The target is a virulence-associated protein from Xenorhabdus, possibly a single domain of it: MTKRMPPHPECYISEEMVHLNMSLKELAQAMDVSPSTIWQLVEGRVAVTPAMAVRLSIALGSTAEMWLRLQEAYTAAIEK

We started from this nanobody, numbered sequentially along its chain: QVQLQESGGGLVQPGGSLRLSCAASGRTENIKSQSWFRQAPGKEREFVAVAYVRIRDTFYADSVQGRFTVSRDDAKNTVYLQMNSLKPEDTAVYYCAIRLEGSPGREYGYWGQGTQVTVSA

Modelled complex:
């Protein structure tokens, strides 16, 4: 019955970076955060917080709500 | 399946240099990143550096920034770690790791067996 795991939000972040031809440093500048923060996001080491979702929506598009829903779906799936 | 083969470790004096290599073979078309980690005796394994394939960028731990350089040969699926200005604190077993595109969360799917780097006078 259960067939798929929702992708980690970093998968969508990584795909948008490739699509937009952005480096880690360029995304960090666009989001006004450190390159270390982007590294943590791309590595799936931190969750997408509401503040980060806003920054992602400005830099990569979509909406903050969409980024948060991706995180919530992933978090719900891994907790059981 | 992906197989990793590390090489280049050894004994070196402080201030010296070493170059590590990690060749990936097998099904390599989905590699997202090739990374280096290290583990010193009695410590947890720690991140050192990463080279991203499709994003075409690199990132370093603060402790090695400016001294280590990671690079990748796309044709060989081989990552290199050039280690300059080595310190005794860099002594560790260095591991190569690969993360595949679409892998769950924080998982590195494939690890090498490690290569020893020893920095001592």
């Amino acid at each position: 019955m259960t067939k798929r795991m929702p992708p980690h939000p970093e998968c969508y972040i990584s795909e948008e970076m490739v699509h937009l031809n952005m480096s880690l440093k360029e995304l960090a500048q666009a989001m006004d955060v450190s390159p270390s923060t982007i590294w943590q996001l791309v590595e799936g080491r931190v969750a997408v917080t509401p503040a980060m979702a806003v920054r992602l929506s400005i830099a990569l598009g979509s909406t903050a709500e969409m980024w948060l829903r991706l995180q919530e779906a992933y978090t719900a799936a891994i907790e059981k | 399946q992906v197989q990793l083969q590390e090489s280049g470790g050894g004994l070196v004096q402080p201030g010296g240099s070493l170059r590590l290599s990690c060749a990936a073979s097998g099904r390599t078309e989905n590699i997202k990143s090739q990374s280096w980690f290290r583990q010193a005796p009695g410590k947890e394994r720690e991140f050192v550096a990463v080279a991203y394939v499709r994003i075409r960028d690199t990132f370093y731990a603060d402790s090695v920034q400016g001294r280590f350089t990671v690079s990748r040969d796309d044709a060989k699926n081989t990552v290199y770690l050039q280690m300059n200005s080595l310190k005794p604190e860099d002594t560790a077993v260095y591991y190569c790791a690969i993360r595949l595109e679409g892998s769950p969360g924080r998982e590195y799917g494939y690890w090498g067996q490690g290569t020893q780097v020893t920095v001592s006078a």

Every structure and outcome here was predicted by a model, and none was measured in an experiment.

## Variant 1: position 57

The Asp57→Glu variant probably bound the target far worse, by the model's prediction. In the nanobody's CDR2, Asp57 had rested against the target's Ser23 and Leu24, hydrogen-bonded to the Leu24 backbone and formed a salt bridge with Lys25. With glutamate, no reliable binding arrangement emerged. The charge was unchanged, so we can suspect that one extra methylene spoiled a close fit.

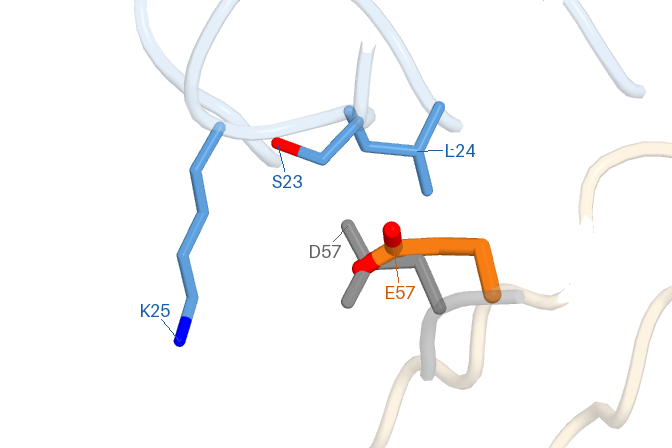
Asp57→Glu, with the old side chain gray, the new one orange, and the target's Ser23, Leu24 and Lys25 blue. Throughout, dashed lines are the polar contacts of just the one model drawn; some don't hold up in repeat predictions, and the text doesn't count them.

## Variant 2: position 54

In the Arg54→Tyr variant, predicted recognition was poorer than in the incumbent, our best design so far and still the starting one. This CDR2 arginine had paired with the target's Glu15 and leaned on Val18, whereas tyrosine only grazed Val18. Contacts also shifted elsewhere, but the lost charge pair seemed the simplest explanation.

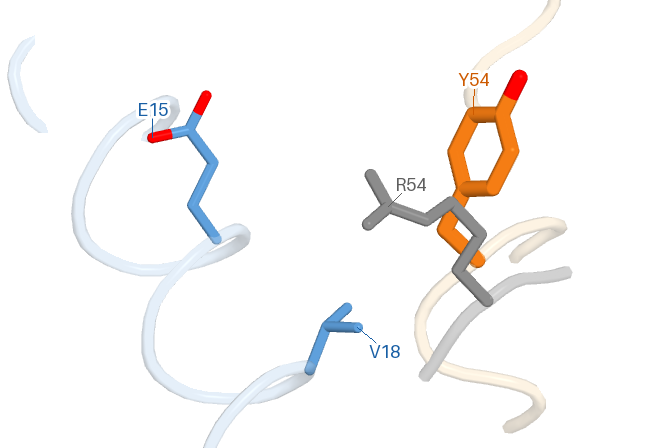
Arg54→Tyr beside the target's Glu15 and Val18.

## Variant 3: position 58

There was reason to expect that Thr58→Ser made binding weaker. Removing a methyl group in CDR2 ended faint contacts with the target's Leu24 and Lys25, and the nanobody's Arg106 came away from the target's Arg45. Such small changes did not clearly explain the result.

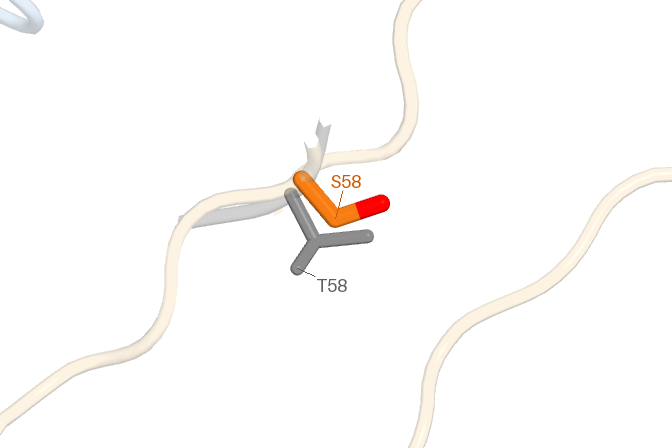
Thr58→Ser, with no target residue near enough to draw.

## Variant 4: position 57

For Asp57→Phe, predicted affinity fell far below the incumbent's. The model could not place this nanobody with confidence. A bulky, neutral ring could supply neither aspartate's hydrogen bond to the target's Leu24 nor its pairing with Lys25, and, like glutamate, may have been too large.

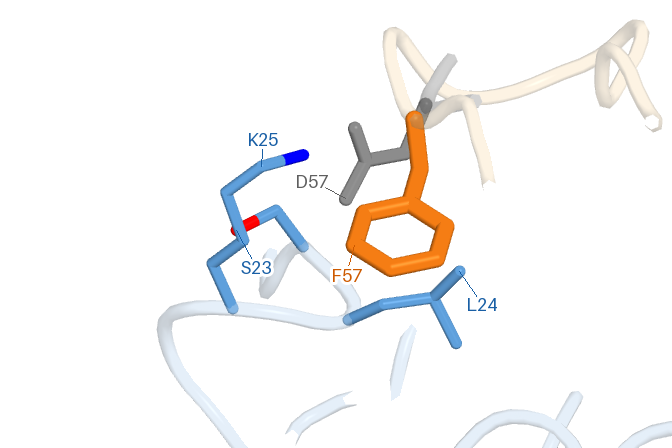
Asp57→Phe laid onto the earlier pose, by the target's Ser23, Leu24 and Lys25.

## Variant 5: position 106

The Arg106→Asn variant was predicted to bind better, and became the incumbent. In CDR3, arginine had lain against the target's Gly44 and Arg45. Asparagine kept only the Gly44 contact, while the nanobody's Tyr52 and Tyr108 settled against the target's Glu43. Taking a positive charge away from Arg45 plausibly relieved repulsion.

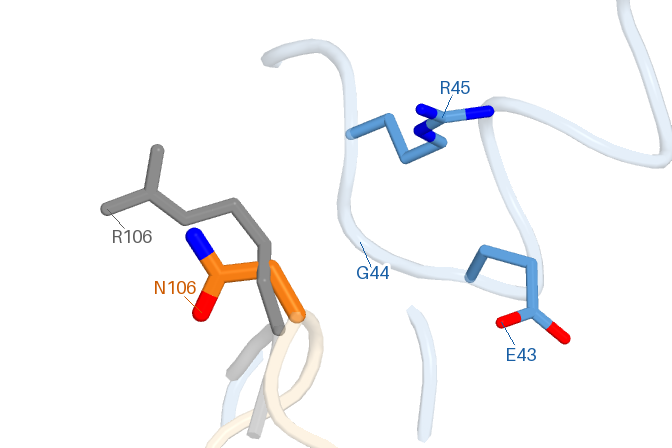
Arg106→Asn near the target's Glu43, Gly44 and Arg45.

## Variant 6: position 54

With Arg54→Phe, modelled recognition was poorer than in the incumbent. The salt bridge to the target's Glu15 vanished, the ring merely brushed Val18, and the nanobody's Tyr108 lost its packing against the target's Glu43. Two aromatic replacements now suggested that arginine's charge and reach mattered.

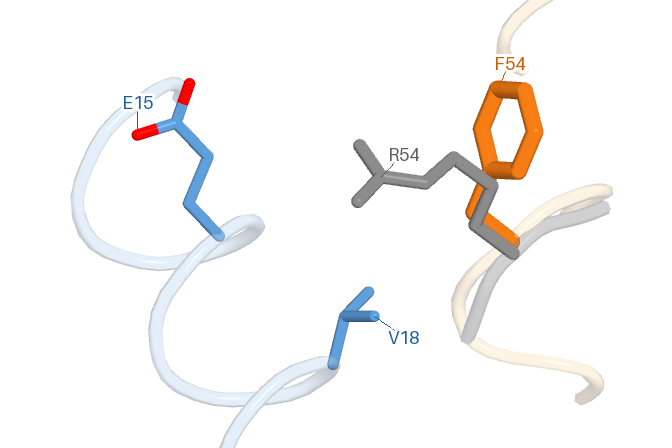
Arg54→Phe with the target's Glu15 and Val18.

## Variant 7: position 32

Lys32→Tyr was expected to make binding much weaker. This CDR1 lysine had formed a salt bridge with the target's Glu10 and a hydrogen bond with Ser14. Tyrosine lay against Ser14 and bonded to the Val42 backbone, apparently a poor exchange for the charge pair.

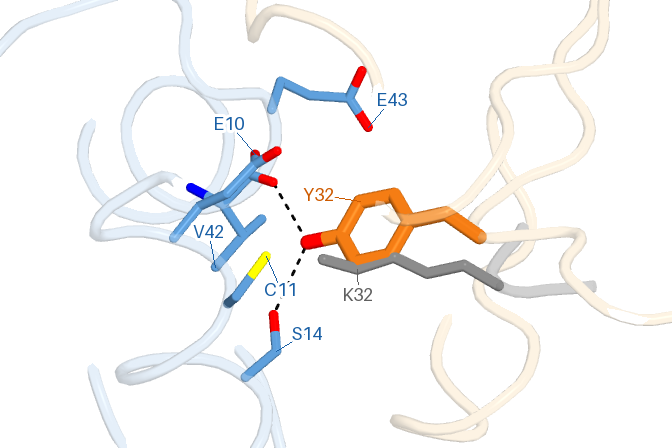
Lys32→Tyr among the target's Glu10, Ser14 and Val42.

## Variant 8: position 55

For Ile55→Leu, computed affinity stayed about level, and the incumbent remained. This CDR2 side chain moved from the target's Ser14 and Met17 to Met17 and Val18. Either isomer seemed able to cover that largely hydrophobic patch of helix.

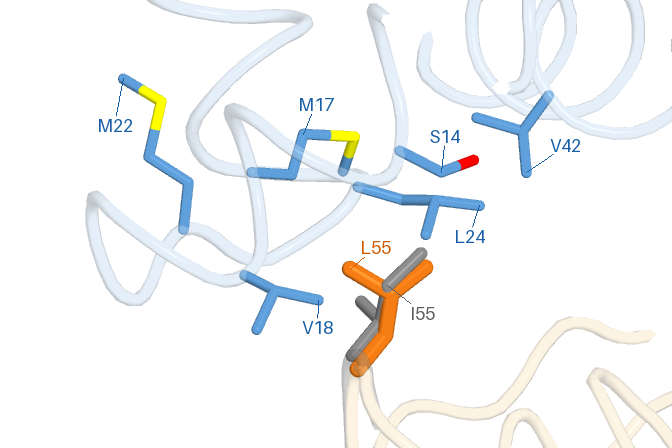
Ile55→Leu against the target's Ser14, Met17 and Val18.

## Variant 9: positions 50, 54, 55 and 105

The Val50→Met/Arg54→Val/Ile55→Phe/Gly105→Asn variant probably bound far worse, according to the model, which found no convincing complex. The arginine that paired with the target's Glu15 was gone, and three other interface residues had grown. We could not separate lost charge from possible crowding.

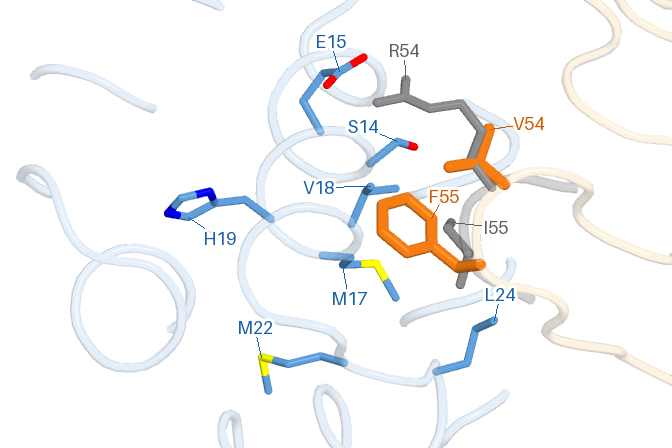
Ile55→Phe/Arg54→Val laid onto the earlier pose, near the target's Glu15, Met17 and Val18.

## Variant 10: positions 52, 55, 59 and 106

In the Tyr52→Asn/Ile55→Met/Phe59→Lys/Asn106→Tyr variant, predicted recognition was far poorer than in the incumbent. In CDR2, Tyr52 had covered the target's Leu24, Val42 and Glu43, and Phe59 its Pro35, Ser36 and Trp39. Losing both rings may explain why no dependable placement emerged, though neither loss was tested alone.

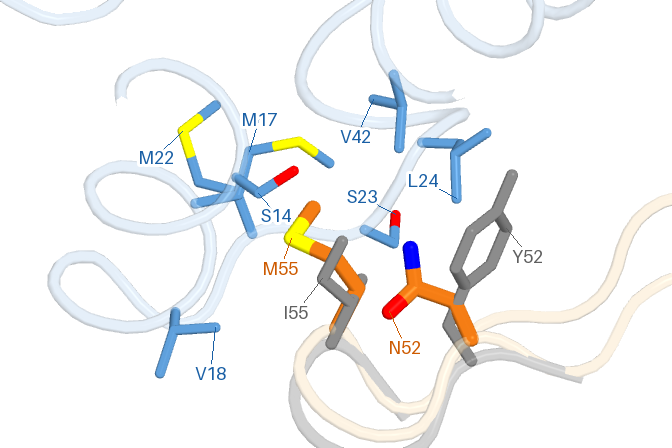
Ile55→Met/Tyr52→Asn laid onto the earlier pose, by the target's Met17, Leu24 and Val42.

## Variant 11: positions 29, 55, 59 and 106

There was reason to expect that Glu29→Phe/Ile55→Leu/Phe59→Tyr/Asn106→Pro made binding stronger, and all four mutations entered the incumbent. Tyr59 kept the old ring's contacts and added the target's Leu24. Pro106 touched the target's His8 as well as Gly44, and the nanobody's Pro104 gained a hydrogen bond with His8, backbone to backbone. Perhaps the new proline steadied CDR3. Leu55 again met the target's Met17 and Val18, while position 29 in CDR1 made no lasting contact before or after. No single mutation could take the credit.

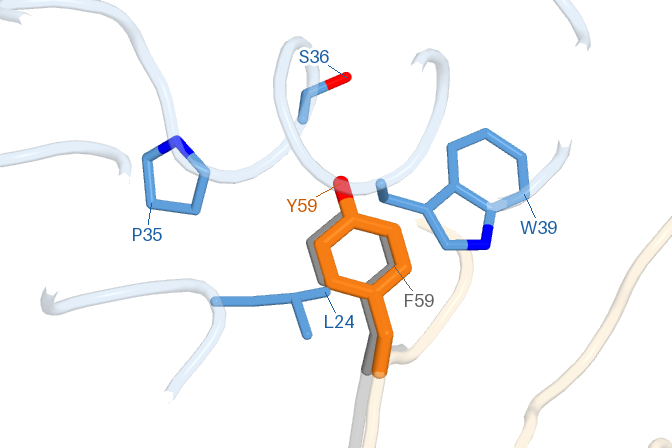
Phe59→Tyr with the target's Leu24, Pro35, Ser36 and Trp39.

## Variant 12: positions 50, 57, 105 and 108

For Val50→Leu/Asp57→Leu/Gly105→Ala/Tyr108→Pro, predicted affinity fell steeply. The complex was too uncertain to show new contacts. Still, leucine could not reproduce Asp57's hydrogen bond to the target's Leu24, nor proline Tyr108's to its Glu43, and either loss might have contributed.

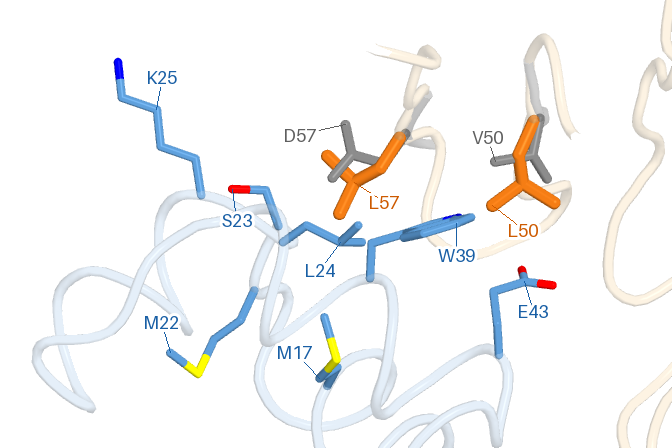
Asp57→Leu/Val50→Leu laid onto the earlier pose, near the target's Leu24, Trp39 and Glu43.

## Variant 13: positions 54, 55, 59 and 105

The Arg54→Tyr/Leu55→Lys/Tyr59→Ser/Gly105→Ser variant was predicted to bind far worse. It did make new contacts: Tyr54 hydrogen-bonded to the target's backbone at Met17 and Met22, Lys55 bonded to its Asn21, and Ser105 met its Tyr74. But the salt bridge to Glu15 disappeared, and Ser59 kept only Trp39 of the ring's target partners. Those losses presumably outweighed the gains.

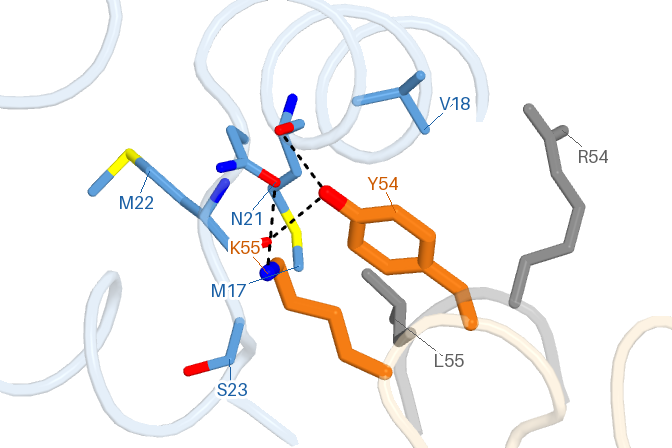
Leu55→Lys/Arg54→Tyr, with the old binder laid onto the new pose, by the target's Met17, Asn21 and Met22.

## Variant 14: position 32

With Lys32→Tyr on the newer incumbent, modelled recognition was again far poorer. Tyrosine once more traded the salt bridge with the target's Glu10 for a bond to its Val42 backbone. The nanobody's Arg99 lost its own bond to that backbone, and Pro104 let go of the target's Met5 and His8. The repeat strengthened the case for a positive charge here.

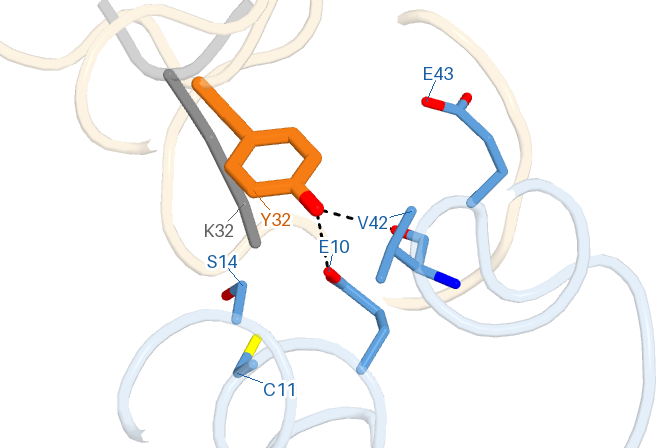
Lys32→Tyr beside the target's Glu10, Ser14 and Val42.

## Variant 15: position 107

Glu107→Asn was expected to make binding weaker. This CDR3 glutamate had only skimmed the target's Tyr74, and asparagine held no stable contact. Yet its neighbors Pro104 and Pro106 lost the target's His8, and Tyr108 packed less against the target's Glu43, suggesting an indirect effect on loop shape.

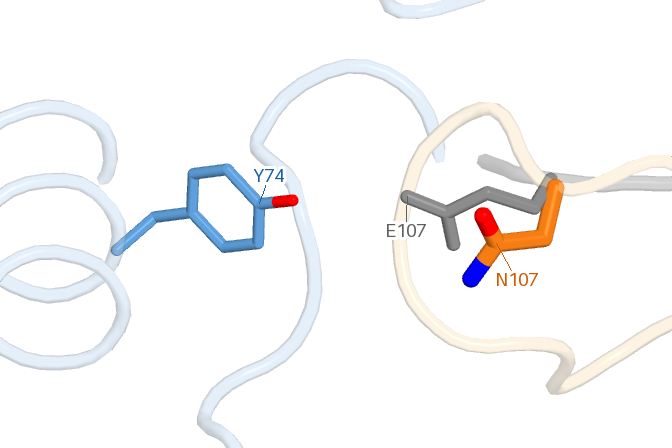
Glu107→Asn near the target's Tyr74.

## Variant 16: position 105

For Gly105→Thr, predicted affinity rose, giving us a new incumbent. Glycine had scarcely reached the target's Tyr74, whereas threonine sat against it, with no contacts changing elsewhere. A small, branched side chain plausibly filled spare room between CDR3 and that ring.

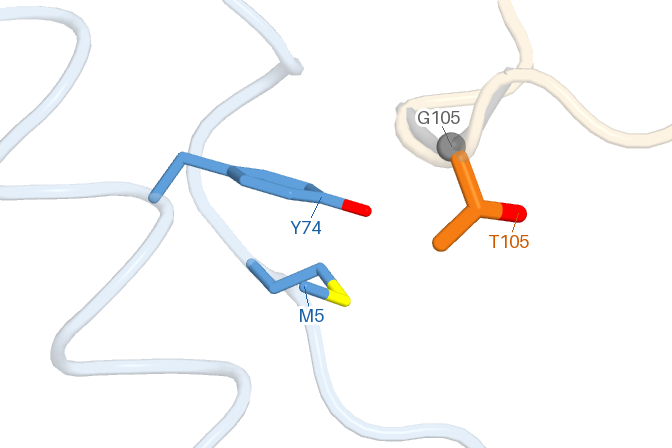
Gly105→Thr with the target's Met5 and Tyr74.

## Variant 17: positions 52, 59, 104 and 108

The Tyr52→Ile/Tyr59→Trp/Pro104→Gln/Tyr108→Trp variant probably bound far worse, as modelled. Trp59 kept the same partners, but Gln104 exchanged the target's Met5 and His8 for a backbone bond to its Tyr74. Positions 52 and 108 both lost their hydrogen bonds to the target's Glu43. The nanobody's Ser33 supplied a new one, seemingly too little to offset the combined losses.

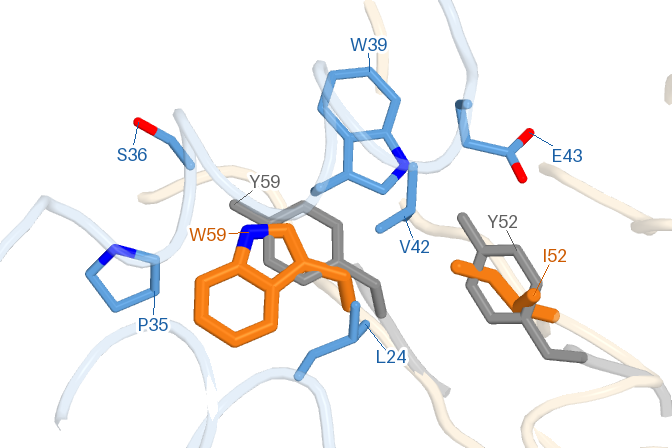
Tyr59→Trp/Tyr52→Ile among the target's Leu24, Trp39, Val42 and Glu43.

## Variant 18: positions 32, 57, 59 and 106

In the Lys32→Pro/Asp57→Ser/Tyr59→Ile/Pro106→Val variant, predicted recognition was far poorer than in the incumbent. No trustworthy complex appeared. Lys32 and Asp57, partners of the target's Glu10 and Leu24, had each been sensitive alone, making their loss a likely contributor.

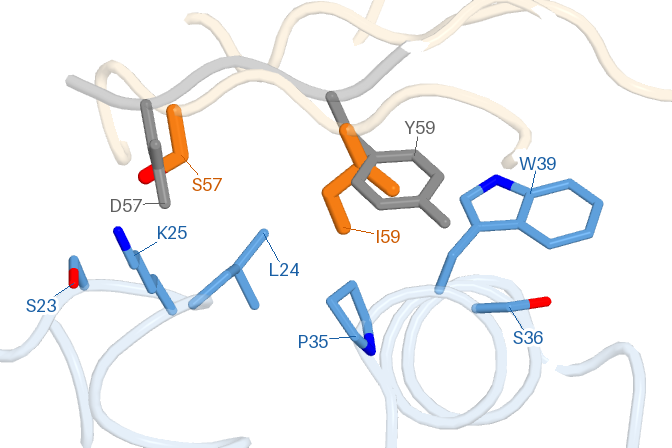
Tyr59→Ile/Asp57→Ser near the target's Ser23, Leu24, Pro35 and Trp39.

## What this target wants

The best design was variant 16, predicted to bind far better than the start and carrying Glu29→Phe/Ile55→Leu/Phe59→Tyr/Gly105→Thr/Arg106→Pro: QVQLQESGGGLVQPGGSLRLSCAASGRTFNIKSQSWFRQAPGKEREFVAVAYVRLRDTYYADSVQGRFTVSRDDAKNTVYLQMNSLKPEDTAVYYCAIRLEGSPTPEYGYWGQGTQVTVSA

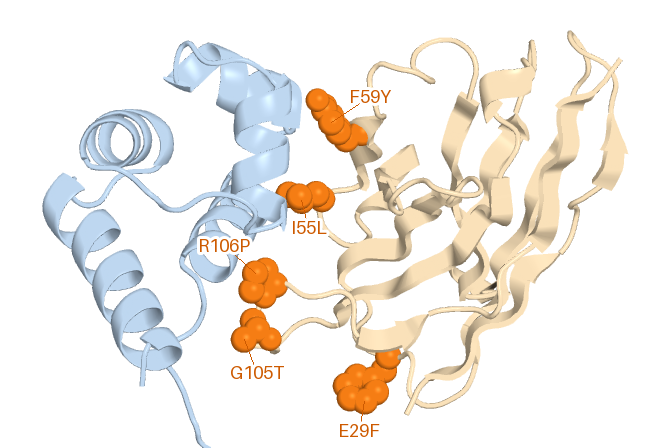
The final complex, with the target pale blue, the binder pale orange, and side chains that differ from the start as orange spheres.

So what should we take away? The predictions favored positive side chains at nanobody positions 32 and 54, facing the target's Glu10 and Glu15, and a short aspartate at 57, bonding to its Leu24 backbone. They accepted leucine or isoleucine at 55. On the less direct evidence of combined mutations, they favored a ring at 59 over the target's Trp39, and tyrosines at 52 and 108 bonding to its Glu43. In CDR3, they preferred threonine at 105 against the target's Tyr74, and asparagine or proline at 106 beside its Gly44.

Two other nanobody contacts were never varied: framework Phe47 on the target's Trp39, and Arg99 paired with its Glu10 and Glu43.

The predictions argued against trading salt bridges for aromatic rings, enlarging residue 57, or keeping arginine at 106 beside the target's Arg45. They also favored retaining the nanobody's Thr58 and Glu107, a reminder that a residue with little contact is not necessarily free to change.